# A minibinder for a strand-and-loop surface of dihydrofolate reductase

A binder at this site must cover aromatic and aliphatic side chains on a β-sheet while accommodating the polar groups around them. Burying nonpolar surface is generally favorable, but burying a polar group without a partner is costly. The target is dihydrofolate reductase from the Parcubacteria group, and the binder is a 66-residue helical miniprotein. All structures and mutation effects here are inferred from computational prediction, not measured.

Target sequence: MLKGKIVKISYASPVCTQDGKSVIGKNGDMPWRGKVPSDMKRFVELTVGHSVVMGRKTWDSIPFKFRPLPNRQNIVLTRNPQFTIENSGVIVAHSLEEAVQQAKSETVWIIGGAEIYALALPVTDFLHTTILYEKFEGDAFFPKYNLSDWMNIYFKRFKAGEAGAEKDTINSGYLIFKRK

Starting binder: SEEEFAKRILNIFLSFFGIDKSNPRIKRIVREVIRLAIEKGLSEESVDQIAVEALNLLLDLLEKEQ

A model of the two together, with the target as the first chain:
């Protein structure tokens, strides 16, 4: 918890590590883009009505027609004091504490990328994790964390083509971890 | 078999967390978690609920075995 807000991370990563690391991106994008629409739908459902905090690279990766993410307070965290966004509805913050302080919702969602996850993880209350049941290589990784600090409170499997995953082309699992 | 089903579920967690499946301590812990999951009635209908318990037992045993 930071600044009296509940801090949650949302991320997806393949079931197999790359050299012991959890892939979250490649070349500024997700290698699994378009393969798990159920995960995207869940992401929208979880985050609508809340503040979302993201880094510059994640902001740039959002397709133009979805940027800023609708019905959510978009907060872009960057160390660059010269960075501006020509959209008066988007907040630019220069520290995690500033980003969370400016959040209007009680729950603040951290949605990436790697540097932002690393900054937020020590103060994060919940991890919403999607495991992709396929191997993907990448160049951006989720920070290592101590598994003993976390308790699993939810798990659900999604089988591609079945209820809840009708348009998915790969299988996935969804977990929620709560900080002990 | 129930055992093979339980192994597939736990292998997802082990792989995702980068836990070395060849370690004898890990193999012992996994067998205990599988045994308890089967005792609780692991099935396609119950797997999501039992997987939460199984994963937490796995994590707890890993911490105690360090």
């Amino acid at each position: 918890m930071l600044k009296g807000k509940i801090v949650k991370i949302s991320y997806a990563s393949p079931v197999c590590t790359q050299d012991g690391k959890s892939v979250i991106g490649k070349n500024g994008d997700m290698p699994w883009r378009g393969k798990v629409p159920s995960d995207m739908k869940r992401f929208v459902e979880l985050t609508v009505g809340h503040s979302v905090v993201m880094g510059r690279k994640t902001w740039d990766s959002i397709p133009f027609k979805f940027r800023p993410l609708p019905n959510r307070q978009n907060i872009v965290l960057t160390r660059n004091p010269q960075f501006t966004i020509e959209n008066s509805g988007v907040i630019v913050a220069h520290s995690l504490e500033e980003a969370v302080q400016q959040a209007k919702s009680e729950t603040v969602w951290i949605i990436g990328g790697a540097e932002i996850y690393a900054l937020a993880l020590p103060v994060t209350d919940f991890l919403h994790t999607t495991i992709l049941y396929e191997k993907f290589e990448g160049d951006a990784f989720f920070p290592k964390y101590n598994l003993s600090d976390w308790m699993n409170i939810y798990f659900k499997r999604f089988k591609a083509g079945e209820a809840g995953a009708e348009k998915d082309t790969i299988n996935s699992g969804y977990l929620i971890f709560k900080r002990k | 078999s129930e055992e093979e089903f339980a192994k597939r579920i736990l292998n997802i967690f082990l792989s995702f967390f980068g836990i070395d499946k060849s370690n004898p301590r890990i193999k012992r812990i996994v067998r205990e978690v599988i045994r308890l999951a089967i005792e609780k009635g692991l099935s396609e209908e119950s797997v999501d609920q039992i997987a939460v318990e199984a994963l937490n037992l796995l994590l707890d045993l890993l911490e105690k075995e360090q």

The binder meets the target with its first and third helices. Each variant is built on, and compared with, the best design so far, called the working design.

## The aromatic contacts and the third helix

The first variant puts leucine in place of binder Phe17, a first-helix residue resting on target Leu147 and Phe177. This mutation probably impairs binding. Leucine keeps the contact with Leu147 but loses Phe177, suggesting that it takes the larger, flat ring to span both. The starting binder remains the working design.

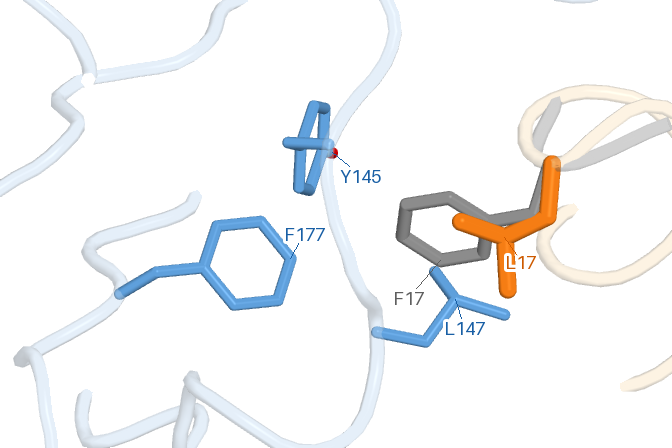
Leucine in place of Phe17 near target Tyr145, Leu147 and Phe177, with the old side chain gray, the new one orange and target residues blue. Dashes in these pictures mark polar contacts in a single prediction; only those that persist from model to model count as bonds in the text.

Two third-helix mutations come together: isoleucine in place of Val47, which touches target Arg157, and glutamine in place of Asn56, which lies against target Asn152 and hydrogen-bonds to its backbone. Predicted binding comes out far weaker than for the working design. Gln56 keeps the hydrogen bond and packs on target Met151, while Ile47 only grazes Arg157. Binder Leu55 also loses target Phe177. The longer side chains may disturb the helix's seating, though neither is tested alone.

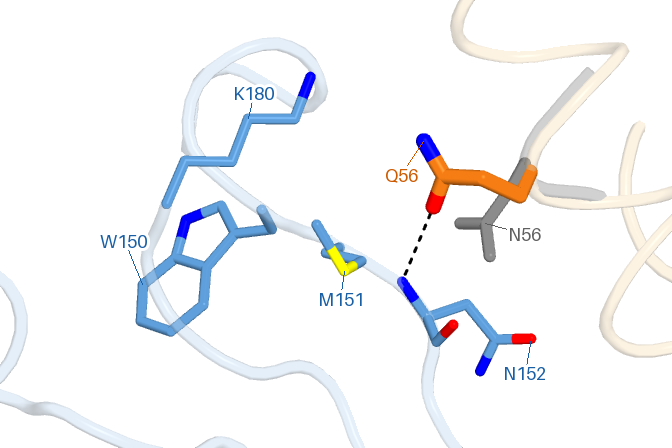
Glutamine in place of Asn56, with target Trp150, Met151, Asn152 and Lys180.

Threonine in place of binder Phe16 alters a first-helix residue that contacts target Tyr11, Ser13, Pro14, Thr129 and Ile131 and shares a main-chain hydrogen bond with target Val15. The predicted effect on binding is strongly detrimental. No reliable bound arrangement emerges, so there are no new contacts to inspect. A small, polar side chain presumably cannot cover the surface that the ring does.

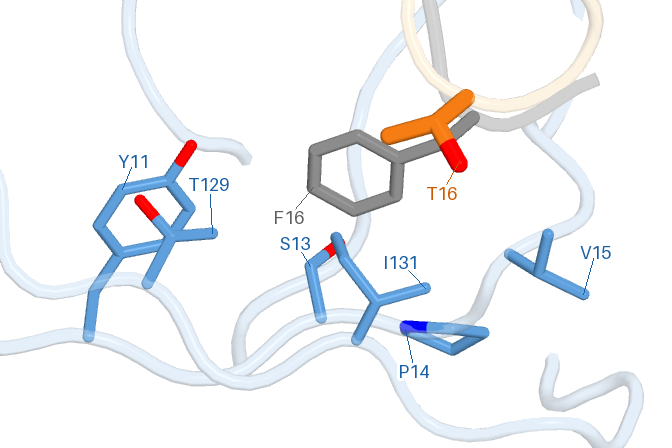
Threonine in place of Phe16, with target Tyr11, Ser13, Pro14, Val15, Thr129 and Ile131.

Near the end of the third helix, binder Glu63 lies against target Ser148. Leucine in place of Glu63 sharply lowers predicted affinity. It still touches Ser148, but farther away binder Glu44 loses its salt bridges to target Arg157 and Lys159. A hydrocarbon side chain may suit this polar edge poorly, although the local contacts do not explain so large a loss.

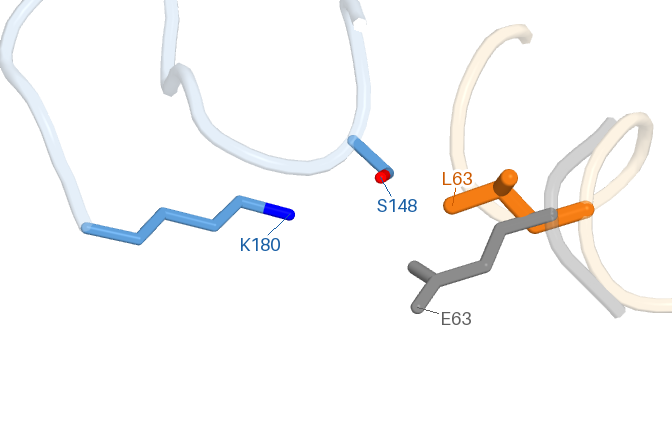
Leucine in place of Glu63, with target Ser148 and Lys180.

Earlier in that helix, binder Asp48 packs against target Phe155 and Lys156 and forms salt bridges with Lys156 and Arg157. What valine in place of Asp48 does, in the prediction, is greatly reduce binding. Only the Phe155 contact survives, and binder Arg8 ends up near the like-charged target Arg157. Removing an acid beside this basic patch plausibly hurts, as may valine's modest helix propensity.

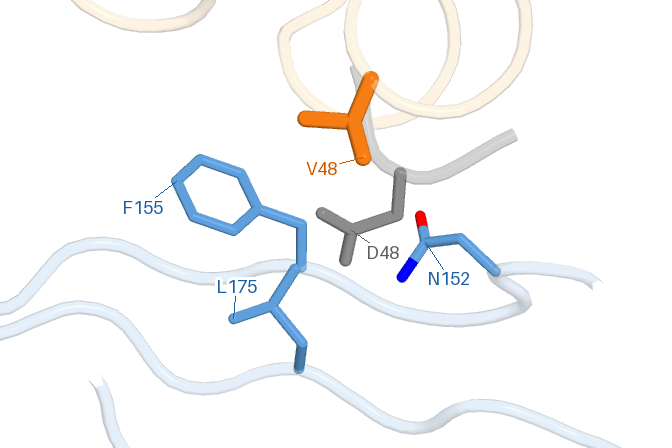
Valine in place of Asp48, with the old binder laid onto the new pose and target Asn152, Phe155 and Leu175 drawn.

The next variant pairs histidine in place of binder Phe16, the ring between target Pro14 and Ile131, with glutamine in place of binder Val47, which touches target Arg157. Together they probably impair binding severely. His16 hydrogen-bonds to the backbone of target Pro14 and Val15, and Gln47 to Arg157. However, position 16 no longer packs on target Tyr11, Ser13 or Thr129, and binder Ile12 loses target Val15 and Ile131. The added hydrogen bonds apparently do not repay the lost packing.

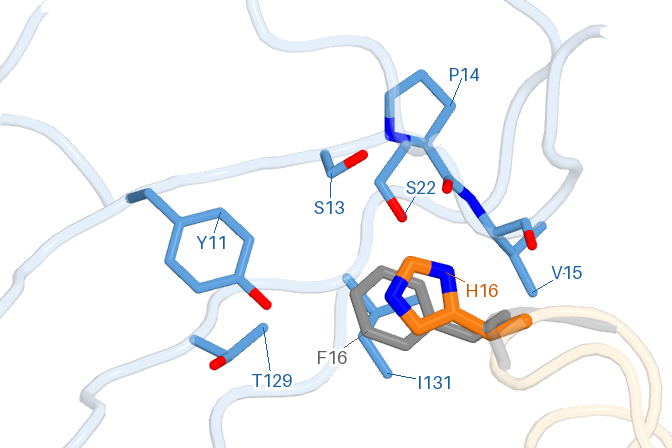
Histidine in place of Phe16, with target Tyr11, Ser13, Pro14, Val15, Ser22, Thr129 and Ile131.

With valine in place of binder Glu63, the neighbor of target Ser148, computed binding comes out weaker than for the working design. The penalty is smaller than with leucine, and the Ser148 contact again persists. Both results fit a preference for a polar residue at the rim, where it can stay hydrated.

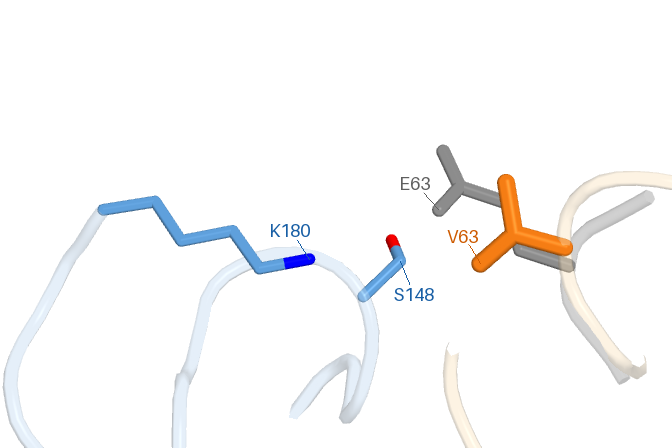
Valine in place of Glu63, with target Ser148 and Lys180.

## The first helix and the loop after it

Arginine in place of binder Ile12 changes a side chain that packs on target Val15, Ile131 and Tyr133. The modelled effect on binding is very unfavorable. Arginine retains Val15 and Tyr133 but gives up Ile131. Its flexible stem and charged tip are probably a poor substitute for compact hydrocarbon on this largely nonpolar patch.

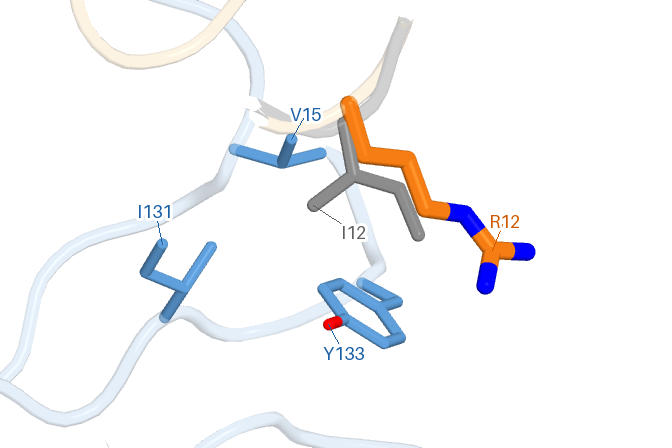
Arginine in place of Ile12, with target Val15, Ile131 and Tyr133.

Binder Ile19 sits in the loop after the first helix and has no consistent contact with the target. Arginine in place of Ile19 lowers predicted affinity drastically, and the binder is no longer placed with any certainty. Direct contacts offer no explanation. The isoleucine may support the binder's own fold, and with it the positions of the nearby phenylalanines.

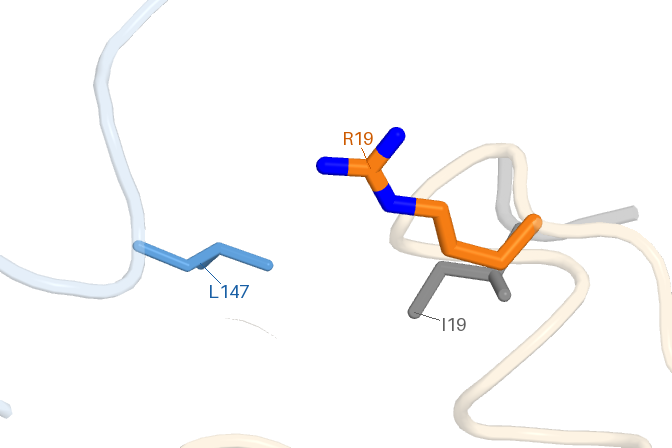
Arginine in place of Ile19, with target Leu147.

In the same loop, binder Gly18 only brushes target Thr17. Asparagine in place of Gly18 is predicted to boost binding, and this variant becomes the working design. Asn18 makes just glancing contact with target Thr17 and Gly20, so the benefit is likely indirect. Asparagine tolerates many of the turn conformations that glycine adopts while being less flexible, which may steady the end of the helix.

Packing also shifts nearby: binder Ile9 now reaches target Phe155, binder Phe13 reaches target Ile131, and binder Phe16 gains target Val15 while leaving Tyr11. The salt bridge from binder Glu44 to target Arg157 disappears, so the gain does not appear to need it.

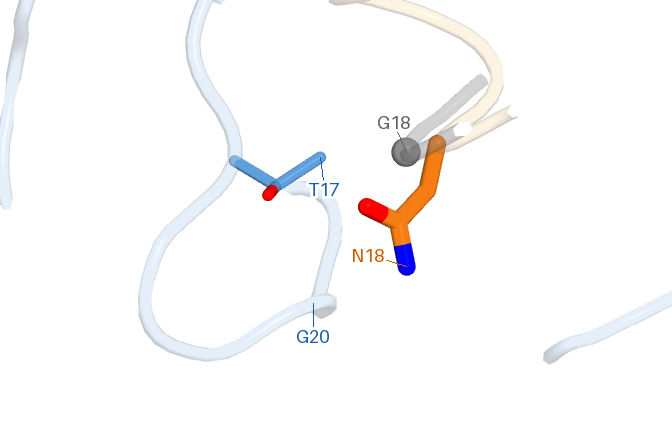
Asparagine in place of Gly18, with target Thr17 and Gly20.

The following variant carries only histidine in place of binder Phe16, whose ring now covers target Ser13, Pro14, Val15, Thr129 and Ile131. This probably weakens binding a great deal. Histidine again hydrogen-bonds to the backbone of Pro14 and Val15, but its packing shrinks to Val15 and Ile131, and binder Ile12 and Phe13 both lose Ile131. Histidine is thus enough to cause a large predicted loss, apparently because a smaller, polar ring cannot hold this cluster together.

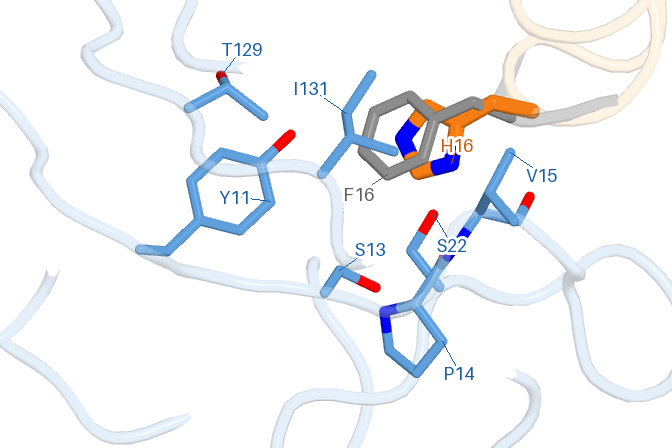
Histidine in place of Phe16, with target Tyr11, Ser13, Pro14, Val15, Ser22, Thr129 and Ile131.

## The two helices across the sheet

One variant combines valine in place of binder Ile12, on target Val15, Ile131 and Tyr133, with glutamine in place of binder Leu59, on target Leu147 and Phe177. Binding is expected to be weaker than for the working design. Val12 keeps the same partners. Gln59 stays on Leu147 and hydrogen-bonds to the backbone of target Leu147 and Trp150, but loses Phe177, while binder Asn56 lets go of target Asn152. The contacts point toward the glutamine, though the shorter valine may contribute.

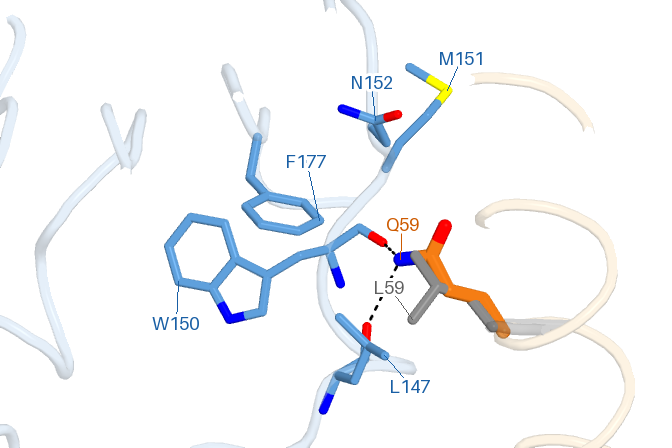
Glutamine in place of Leu59, with target Leu147, Trp150, Met151, Asn152 and Phe177.

Another pair lies in the third helix: methionine in place of Leu55, which contacts target Asn152 and Phe177, and valine in place of Leu62, which contacts target Leu147. The predicted effect on binding is favorable, and both mutations join Asn18 in the working design. Met55 keeps the old partners and adds target Leu175, while Val62 stays on Leu147. Binder Phe13 also gains Leu175, and binder Leu59 gains target Met151. Methionine's long, flexible chain may fill space over the sheet better, but the credit belongs to the pair.

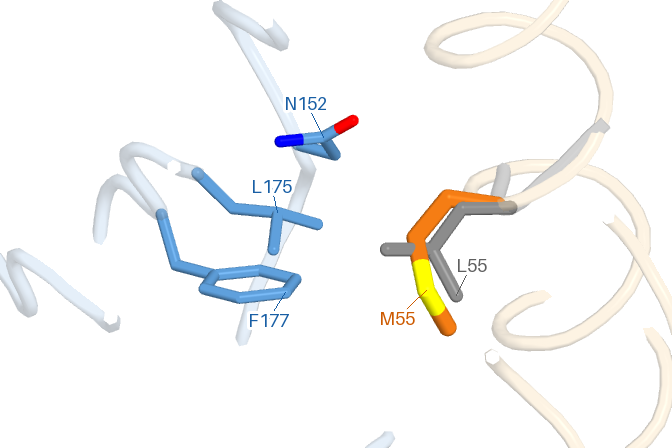
Methionine in place of Leu55, with target Asn152, Leu175 and Phe177.

Next come tyrosine in place of binder Phe17, on target Leu147 and Phe177, and asparagine in place of binder Asp48, whose only steady partner is now target Phe155. The combination lowers predicted affinity steeply and yields no dependable model of the complex. An added hydroxyl may be hard to accommodate among nonpolar neighbors, but its effect cannot be separated from the loss of the aspartate's charge.

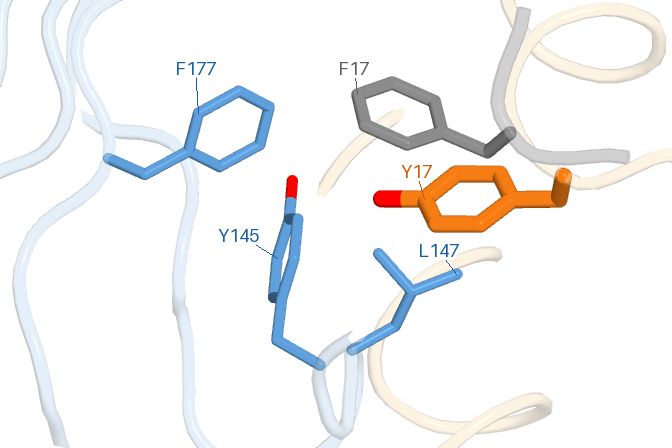
Tyrosine in place of Phe17, with the variant laid onto the earlier design's pose and target Tyr145, Leu147 and Phe177 drawn.

A further variant combines asparagine in place of binder Asp48, beside target Phe155, with histidine in place of binder Phe16, which spans target Ser13 to Val15, Thr129 and Ile131. What these mutations do, by prediction, is reduce binding substantially. Asn48 still touches Phe155. His16 hydrogen-bonds to the Pro14 backbone but loses Thr129, and binder Ile12 again loses Ile131. Since histidine alone is already damaging, this says little about the asparagine.

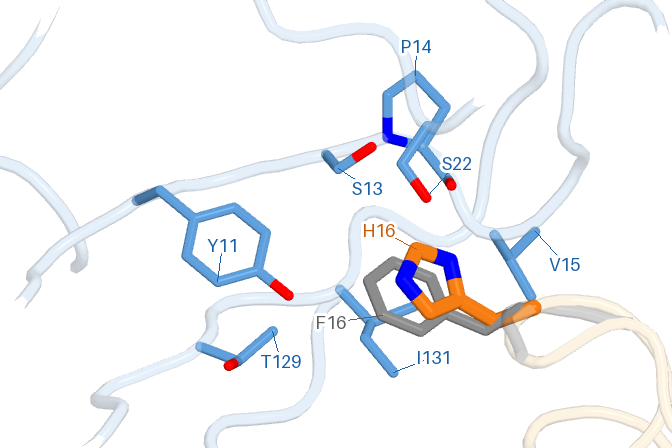
Histidine in place of Phe16, with target Tyr11, Ser13, Pro14, Val15, Ser22, Thr129 and Ile131.

Asparagine in place of binder Leu59 is paired with glutamine in place of binder Glu63. The leucine packs on target Leu147, Met151 and Phe177, while the glutamate touches target Ser148 and now forms a salt bridge with Lys180. The pair probably impairs binding considerably. Asn59 retains only Leu147, and Gln63 only Ser148. Binder Val62 loses Leu147 as well, and binder Gln66 loses its hydrogen bond to Ser148. Reduced nonpolar packing and the missing charge could each loosen this end of the helix.

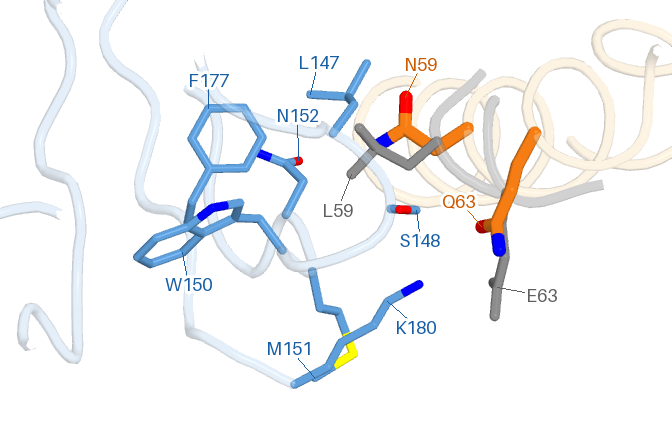
Asparagine in place of Leu59 and glutamine in place of Glu63, with target Leu147, Ser148, Trp150, Met151, Asn152, Phe177 and Lys180.

## The resulting design and the demands of the site

The best design carries Asn18, Met55 and Val62. It is predicted to bind far better than the starting binder, with a confidently modelled interface.

Final binder: SEEEFAKRILNIFLSFFNIDKSNPRIKRIVREVIRLAIEKGLSEESVDQIAVEAMNLLLDLVEKEQ

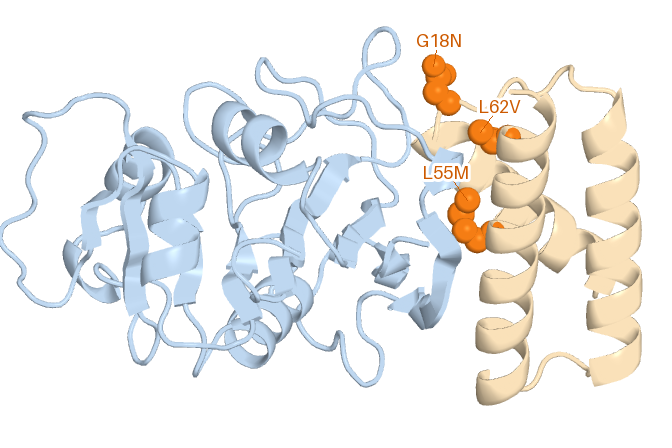
The whole final complex, with the target pale blue, the binder pale orange and side chains that differ from the start as orange spheres.

The predictions favor continuous nonpolar cover from both helices. On the binder's first helix, that means phenylalanine at 16 over target Pro14, Val15, Thr129 and Ile131, and phenylalanine at 17 on target Leu147 and Phe177. A branched hydrocarbon at 12 suits target Val15, Ile131 and Tyr133, with binder Ile9 and Phe13 extending the cover to target Phe155. In the following loop, they favor asparagine at 18 and keeping isoleucine at 19.

On the third helix, the favored combination is Met55 reaching target Leu175, Leu59 on target Leu147, Met151 and Phe177, and Val62 on Leu147, although the evidence for each comes from paired mutations. Polar residues border this patch: binder Asn56 at the backbone of target Asn152, binder Asp48 beside target Phe155, and binder Glu63 by target Ser148 and Lys180.

The predictions argue against shrinking the phenylalanines at 16 and 17, putting arginine at 12 or 19, or replacing the acids at 48 and 63 with hydrocarbon. Above all, they disfavor trading nonpolar packing for new hydrogen bonds to the target's backbone.